Student: The target is a glyoxalase/bleomycin resistance protein/dioxygenase superfamily protein from Bacteroidota.

Target sequence: MTFRYARHTTDLKRIEKFYTEIVGLQKLGSFEAHEEYDGIFLGIPGLDWHLEFTVSPEKPHSKFDEDDILVFYKDSPAELASMRSIIERHHIPFETPKNPYWSRYGLMISDPDGYKIMFALKHQS

Starting nanobody, numbered sequentially: QVQLVESGGGLVQAGDSLRVSCAGSGFTSDIDAIGWFRQAPGKEREFVASIDNEDELYYADSVRGRFTISRDNAESMMYLQMNSLKPEDTAVYYCAAINLNPSVPGPDWFKTYWGQGTQVTVSS

Predicted structure:
């Protein structure tokens, strides 16, 4: 199954910078002036999912809840430690999840639009 | 006091092998993972390899097949065997120990202890 998460934003360069430099995604492609939309695709080459961000003349009418979260799982504690180091070097504050489940299994930040991003360890016993 | 001390860095030629070591001391609780990171000038510190408390091994794609992580629990030592070295492998190599404590709320539920690093330089 292929999965795409598509979202409207105001600044594609700011979004691209965040998701490539902090989250570690790659720009998979872009388009301009497609029915007055510009867009970018962000993901990891070879995986069956990606994010799409678009800009249009109309500004986003976004509504989101503090429990609306994108979660990026890391395979190992050392890889999660890498994410922590990147976030701290870029001076991005950690946030307290509203759902307490996430307080013990991940690191939460906001993206440039205020949406919640979680980096978590897959639970392995 | 937790201490991690790396050793074994040096100058080698492309295609050579090198083994770096990490000696650990001062831990008051079980360590959930140990690993190697590296940082080249002007770049972010990046993950290289780790071994967790279930002996699962993890490698960055850039080193898979060339580097081997191992440990000797009796001597409190961790090793990184680096084969087929390339100039791109030039970096300061850091040992790290990671403790997970799910009883601690917030981002401090896991903690990383870092060594001071050992320089590895690969000339062409």
């Amino acid at each position: 199954m292929t999965f795409r998460y598509a979202r409207h934003t105001t600044d594609l360069k700011r979004i691209e910078k965040f998701y490539t430099e902090i989250v570690g995604l790659q720009k998979l492609g872009s388009f301009e002036a497609h029915e007055e939309y510009d867009g970018i695709f962000l993901g990891i080459p070879g995986l069956d999912w990606h994010l799409e961000f678009t800009v249009s003349p109309e500004k986003p009418h976004s509504k989101f809840d503090e429990d609306d979260i994108l979660v990026f799982y890391k395979d190992s504690p050392a890889e999660l430690a890498s994410m922590r180091s990147i976030i701290e070097r870029h001076h991005i504050p950690f946030e307290t999840p509203k759902n307490p489940y996430w307080s013990r299994y991940g690191l939460m930040i906001s993206d440039p639009d205020g949406y919640k991003i979680m980096f978590a360890l897959k639970h392995q016993s | 006091q937790v201490q991690l001390v790396e050793s074994g860095g040096g100058l080698v030629q492309a295609g050579d092998s090198l083994r770096v070591s990490c000696a650990g001391s001062g831990f008051t609780s079980d360590i959930d993972a140990i690993g190697w990171f590296r940082q080249a000038p002007g770049k972010e510190r990046e993950f290289v390899a780790s071994i967790d408390n279930e002996d699962e091994l993890y490698y960055a794609d850039s080193v898979r097949g060339r580097f081997t992580i191992s440990r000797d629990n009796a001597e409190s030592m961790m090793y990184l065997q680096m084969n087929s070295l390339k100039p791109e492998d030039t970096a300061v190599y850091y040992c790290a120990a990671i403790n997970l404590n799910p009883s601690v709320p917030g981002p401090d539920w896991f903690k990383t202890y870092w060594g001071q690093g050992t320089q590895v330089t690969v000339s062409s």

All structures and binding outcomes here are computed predictions, not measurements.

Estimate whether Y58→H/V104→L improves, impairs, or maintains binding. The binder's Y58, in CDR2, rests against target D75 and S76, while its V104, in CDR3, grazes target R104.

Tutor: Likely maintains, so the parent sequence stays. H58 covers the same loop residues, and L104 only brushes target S103. One flat ring seems able to replace another here.

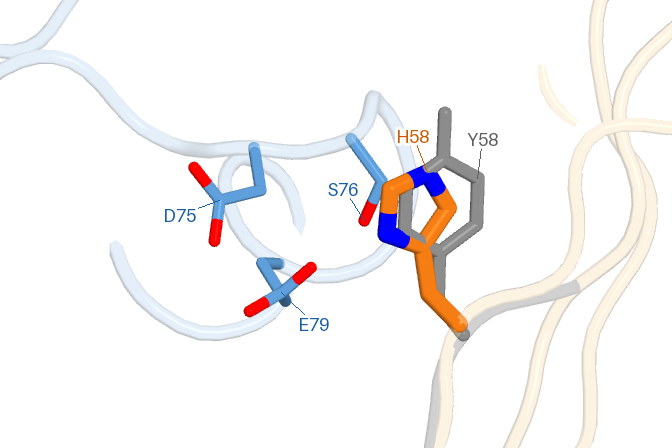
Y58→H beside target D75, S76 and E79, with the old side chain gray, the new one orange and the target blue. Dashes in these pictures mark polar contacts in a single prediction; the text follows the consensus of the predictions, so the two can differ.

Student: How would you describe the impact of P102→Q/P107→I? These CDR3 prolines make backbone hydrogen bonds to target R104 and R84, respectively, and P107 also meets target F94.

Tutor: Negligible, most likely. Q102 bonds to the R104 backbone, and I107 keeps both proline contacts. Neither ring appears essential.

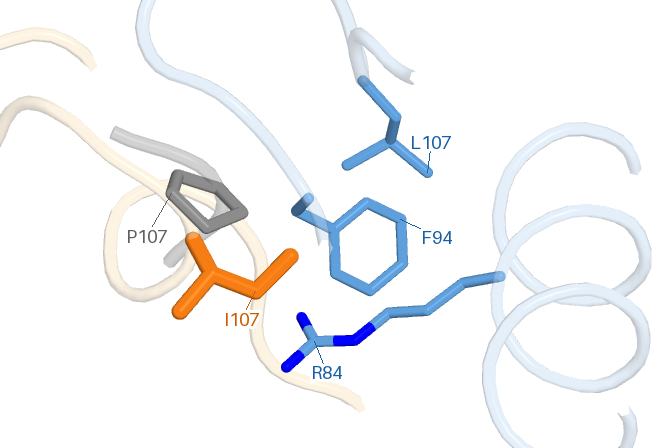
P107→I with target R84, F94 and L107.

Student: Predict the direction in which A33→I/F110→A shifts affinity. A33, in CDR1, touches target P77. F110, in CDR3, nestles among target L80, A81, R84 and L107, its backbone bonding to R84.

Tutor: Downward; affinity likely drops sharply, and no reliable bound arrangement emerges. Alanine may leave a hydrophobic patch uncovered, or isoleucine may crowd P77.

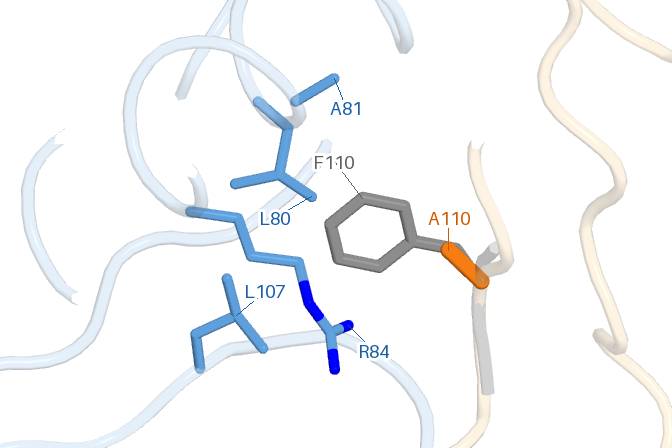
F110→A overlaid on the parent's pose, with target L80, A81, R84 and L107.

Student: Estimate the effect of S103→G/P107→W. The binder's S103 skims target R104, and P107 contacts target R84 and F94.

Tutor: It likely maintains binding. G103 has no lasting contact, and W107 lies against F94 without the bond to R84. The site seems to have room for bulk, with no evident benefit.

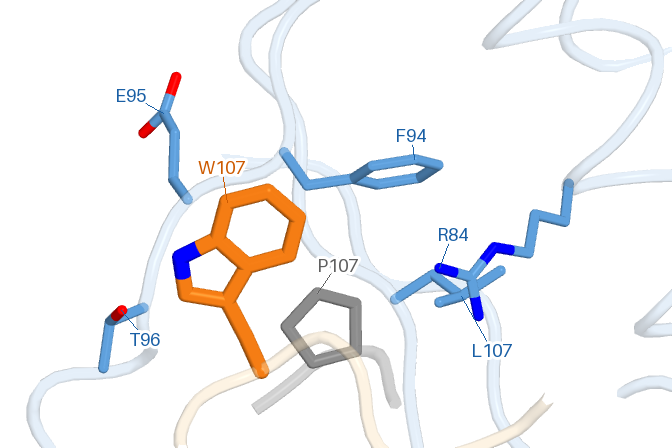
P107→W with target R84, F94, E95, T96 and L107.

Student: What impact does P102→G/G106→E have? The binder's P102 bonds to target R104, and its G106 shares a backbone hydrogen bond with target S103.

Tutor: Negligible, most likely. Both bonds disappear, as does some neighboring CDR3 packing, which suggests that this stretch contributes little.

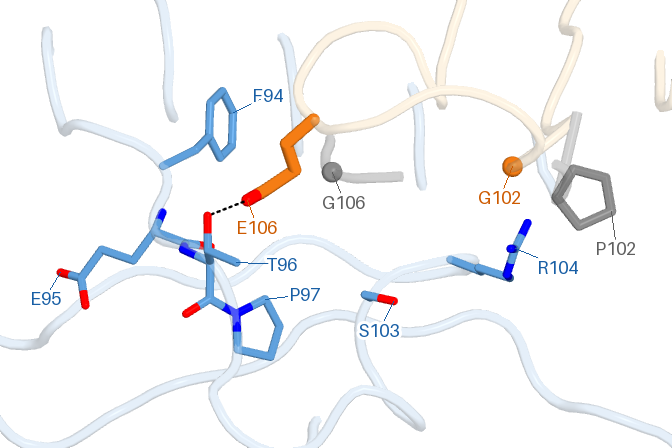
G106→E and P102→G near target F94, P97, S103 and R104.

Student: Which way does F110→I/T112→V shift affinity? F110 covers target L80, A81, R84 and L107, while T112, also in CDR3, grazes A81.

Tutor: Upward; affinity likely rises, and this mutant becomes the parent sequence. I110 keeps L80, A81, L107 and the backbone bond to R84, while V112 remains peripheral. A compact, branched side chain may fit against the target helix better than a ring, though either change could be responsible.

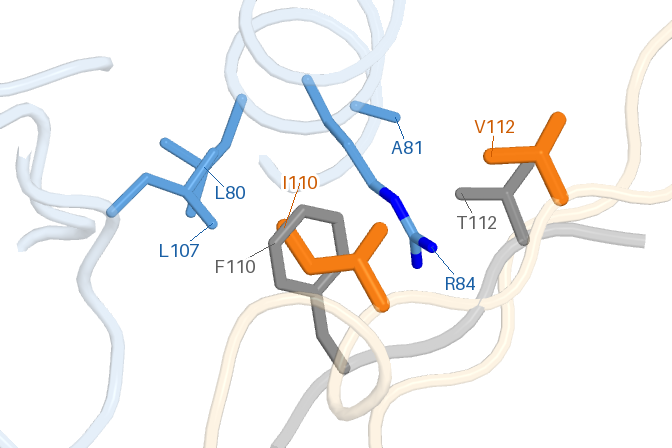
F110→I and T112→V with target L80, A81, R84 and L107.

Student: Does I98→Y/P107→F improve, impair, or maintain binding? I98, in CDR3, sits against target A78, and P107 against target R84 and F94.

Tutor: Likely impairs, severely, with no dependable placement on the target. Since position 107 tolerates tryptophan in an earlier mutant, suspicion falls on tyrosine being too large beside A78.

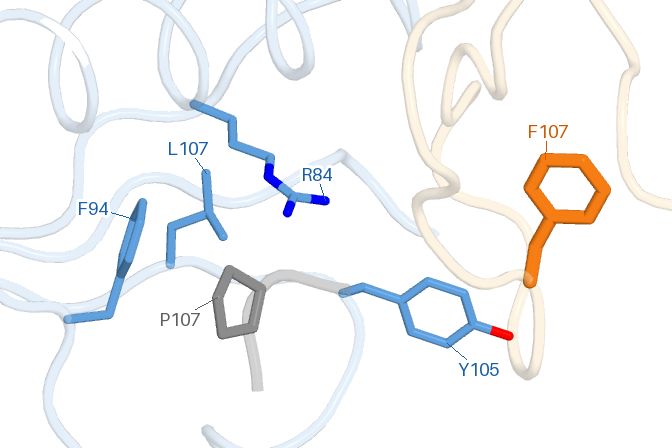
P107→F overlaid on the parent's pose, with target R84, F94, Y105 and L107.

Student: How would you describe the impact of I98→S/P107→F, starting from those same contacts?

Tutor: Strongly negative, most likely, again without a trustworthy binding mode. Position 98 may need a medium-sized hydrophobic residue, with serine too small and polar. Both mutants carry F107, however, so it could be the cause instead.

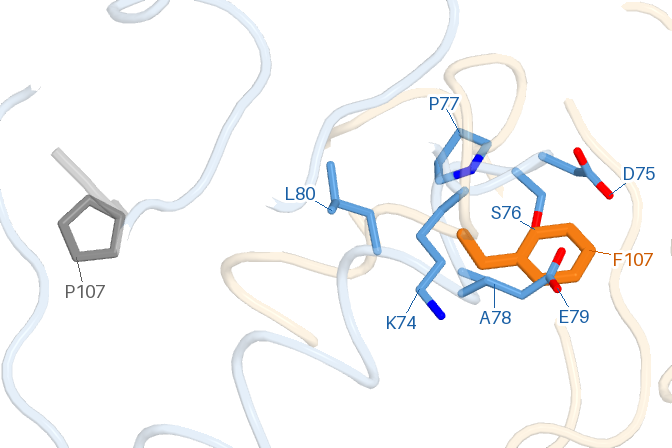
The P107→F mutant overlaid on the parent's pose, with target residues K74 through L80.

Student: Predict how E56→R/Y58→S shifts affinity. In CDR2, E56 has no stable target contact, and Y58 lies on target D75 and S76.

Tutor: Upward; affinity likely rises, making this the new parent sequence. R56 reaches target H123, and S58 hydrogen-bonds to target E79. Trading an acid for a base and placing a small hydroxyl by E79 plausibly both suit this acidic neighborhood.

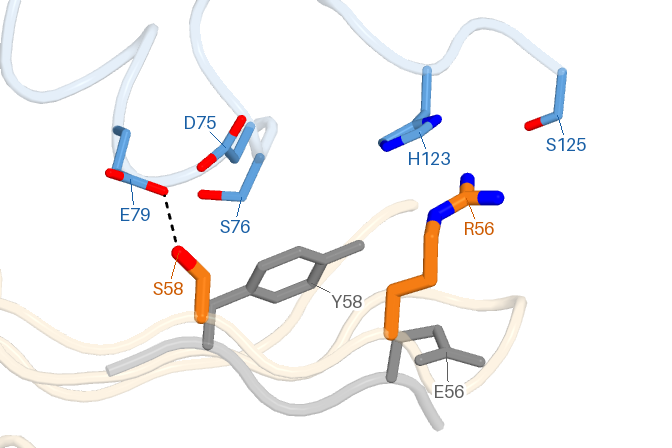
Y58→S and E56→R with target D75, S76, E79, H123 and S125.

Student: Estimate what N53→K/W109→L does to binding. N53, in CDR2, makes no regular contact. W109, in CDR3, spreads over target L80, Y105 and G106 and bonds to the G106 backbone.

Tutor: Likely improves, and both changes enter the parent sequence. L109 retains only Y105, and K53 brushes target S125. The binder's D32 gains target P77, but its D108 loses a salt bridge to target R84. These contacts don't readily explain the gain.

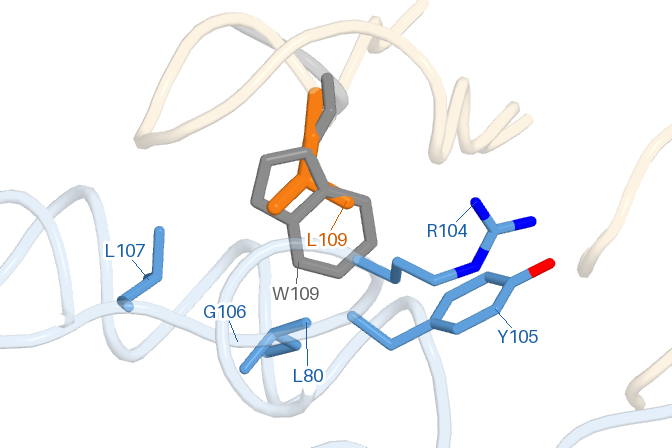
W109→L with target L80, R104, Y105, G106 and L107.

Student: What is the impact of L109→N/I110→V? L109 leans on target Y105, and I110 on target L80, A81, R84 and L107.

Tutor: Very negative, most likely. N109 bonds to the backbone at target S103 and G106 but leaves Y105. V110 keeps most of its partners, and the binder's S50 loses its bond to target S76. Shortening both side chains may leave the patch poorly filled.

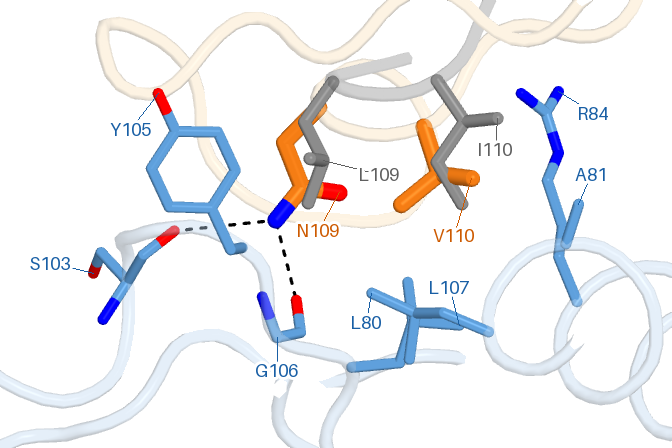
I110→V and L109→N with target L80, A81, R84, S103, Y105, G106 and L107.

Student: In which direction does L100→P/P105→G move affinity? In CDR3, L100 spans target P77 and Y105, while P105 skims target S103.

Tutor: Downward; affinity likely drops steeply. P100 loses both partners and G105 stays marginal. The binder's D32 and P102 also part from P77 and Y105, respectively. Lost leucine packing is a plausible cause, though moving a proline could reshape the whole loop.

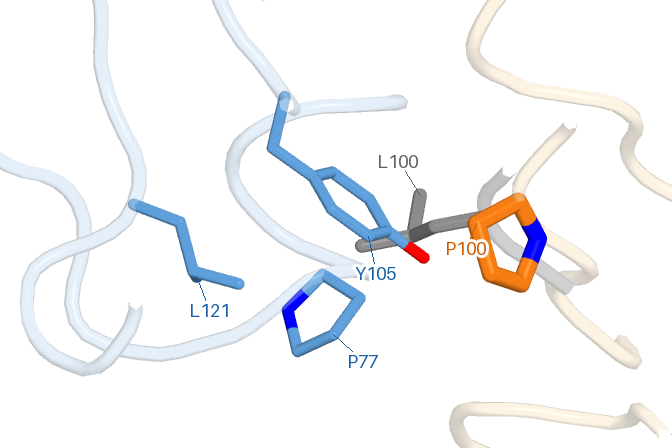
L100→P with target P77, Y105 and L121.

Student: Estimate whether R56→E/I110→L improves, impairs, or maintains binding. R56 touches target H123, and I110 meets target L80, A81, R84 and L107.

Tutor: Likely impairs. E56 lets go of H123, and L110 no longer reaches target L107. The binder's L100 gains target L121 while its D32 leaves P77, hinting at a shifted fit. Either change could account for the decline.

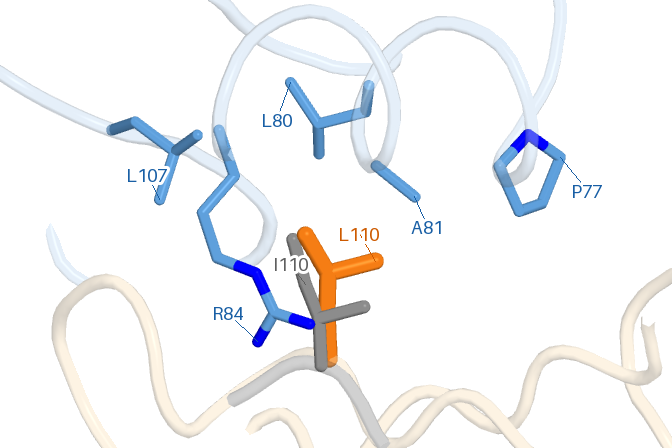
I110→L with target P77, L80, A81, R84 and L107.

Student: How would you describe the impact of R56→S/S58→Y? These residues contact target H123 and E79, respectively.

Tutor: Negative, most likely. S56 falls short of H123. Y58 returns to target D75 and S76 and bonds to the D75 backbone, but the bonds from position 58 to E79 and from binder S50 to S76 vanish. The ring apparently cannot make up for these losses.

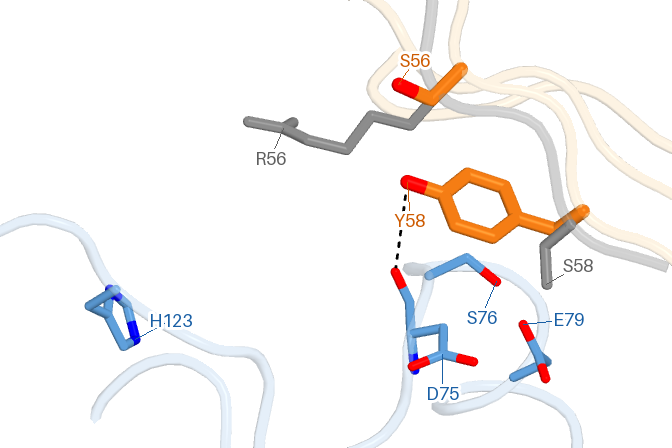
S58→Y and R56→S with target D75, S76, E79 and H123.

Student: Predict the shift in affinity for S58→Y/I110→L. S58 bonds to target E79, and I110 occupies the patch between the target helix and target L107.

Tutor: Downward; affinity likely drops. Y58 again rests on D75 and S76 while the serine bonds to E79 and S76 go, and L110 again misses target L107. Keeping R56 is apparently not enough to offset this pair.

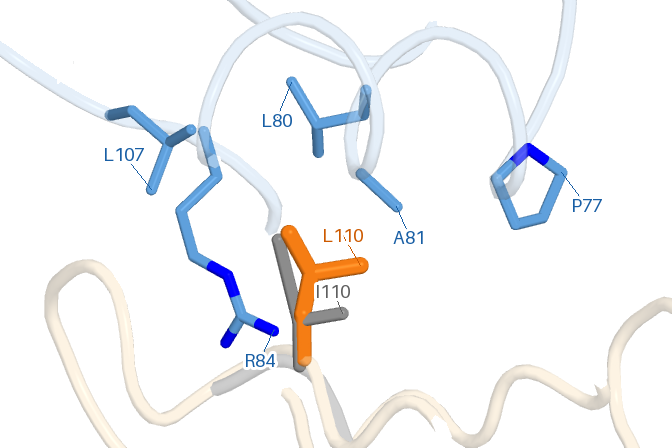
I110→L in this mutant, with target P77, L80, A81, R84 and L107.

Student: Estimate the effect of D52→G/P107→T. D52, in CDR2, grazes target P77, and P107 contacts target R84 and F94.

Tutor: It likely impairs binding greatly. T107 preserves the proline's contacts, but G52 has none, and the binder's D32, S50 and L109 lose target P77, S76 and Y105, respectively. Glycine may loosen CDR2, although the local contacts don't settle the cause.

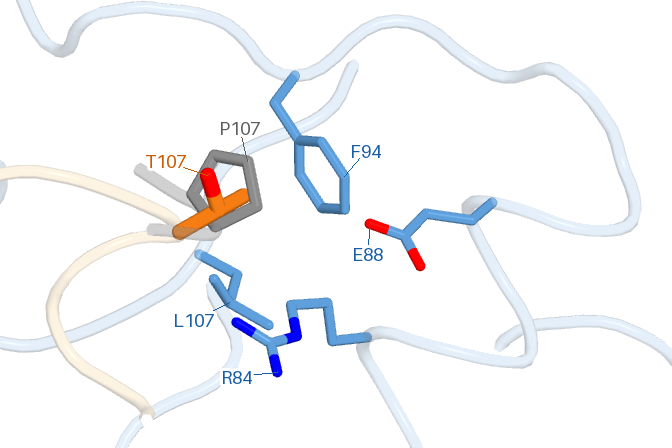
P107→T with target R84, E88, F94 and L107.

Student: What impact does E54→D/I110→L have? E54, in CDR2, only brushes target S125, while I110 sits among target L80, A81, R84 and L107.

Tutor: Negative, most likely. D54 stays just as marginal, while L110 once more gives up target L107. With such a mild accompanying change, this is the best evidence that isoleucine's branching suits the site better than leucine's.

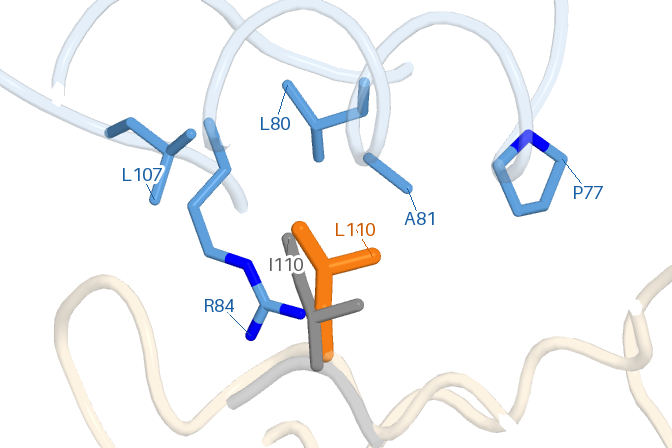
I110→L in the mutant carrying E54→D, with target P77, L80, A81, R84 and L107.

Student: Predict the direction in which A33→S/L109→Q shifts affinity. A33 touches target P77, and L109 target Y105.

Tutor: Neither direction; affinity likely unchanged, and the parent sequence stays. S33 keeps P77 and adds a bond to the target's A78 backbone. Q109 bonds to the backbone of target Y105 and G106, perhaps compensating for lost packing. Position 109 therefore need not be hydrophobic.

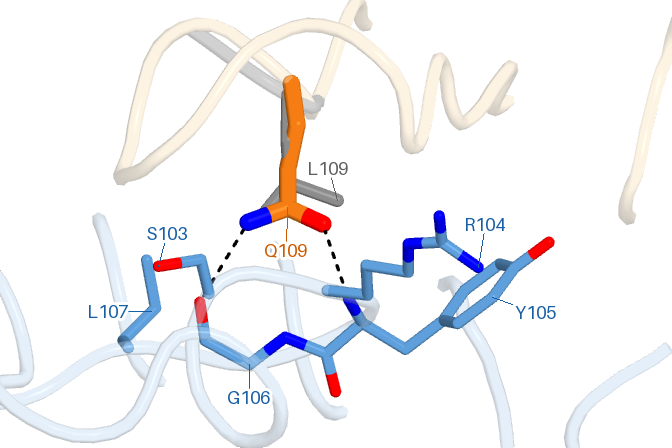
L109→Q with target S103, R104, Y105, G106 and L107.

Student: Which design comes out best overall?

Tutor: The one carrying N53→K/E56→R/Y58→S/W109→L/F110→I/T112→V. It is predicted to bind far better than the starting nanobody, with a confidently modelled interface.

Final sequence: QVQLVESGGGLVQAGDSLRVSCAGSGFTSDIDAIGWFRQAPGKEREFVASIDKEDRLSYADSVRGRFTISRDNAESMMYLQMNSLKPEDTAVYYCAAINLNPSVPGPDLIKVYWGQGTQVTVSS

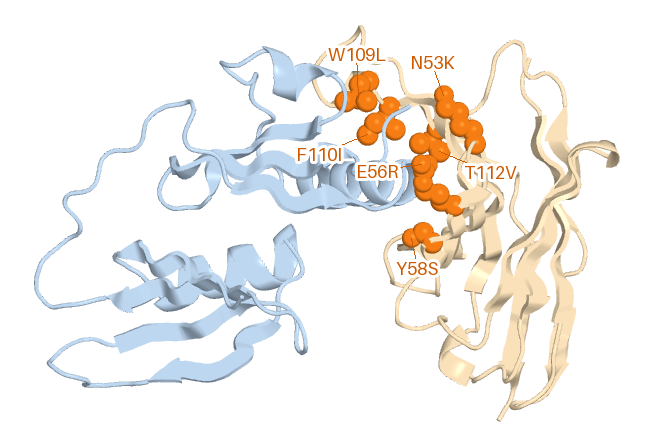
The final complex, with the target pale blue, the binder pale orange and side chains that differ from the start as orange spheres.

Student: What does this target want from a binder?

Tutor: The predictions favor close hydrophobic cover of the helix beginning at target P77 and the surface beside it. Binder I110 fits among target L80, A81, R84 and L107, I98 lies on P77 and A78, and L100 bridges P77 and Y105. Framework residues F37 and F47, which these mutants leave alone, also cover A78.

At the polar edge, they favor small hydroxyls at binder positions 50 and 58, bonding to target S76 and E79, and a long, basic R56 reaching target H123. Binder positions 102 to 106 accept several changes, as does 107 in some mutants. Position 109 accommodates leucine or glutamine, and a small residue suits 33.

The predictions argue against alanine, valine or leucine at binder position 110, tyrosine or serine at 98, proline at 100, glycine at 52, and undoing the R56/S58 pair. Each warning rests on paired changes, so the accompanying change may share the blame.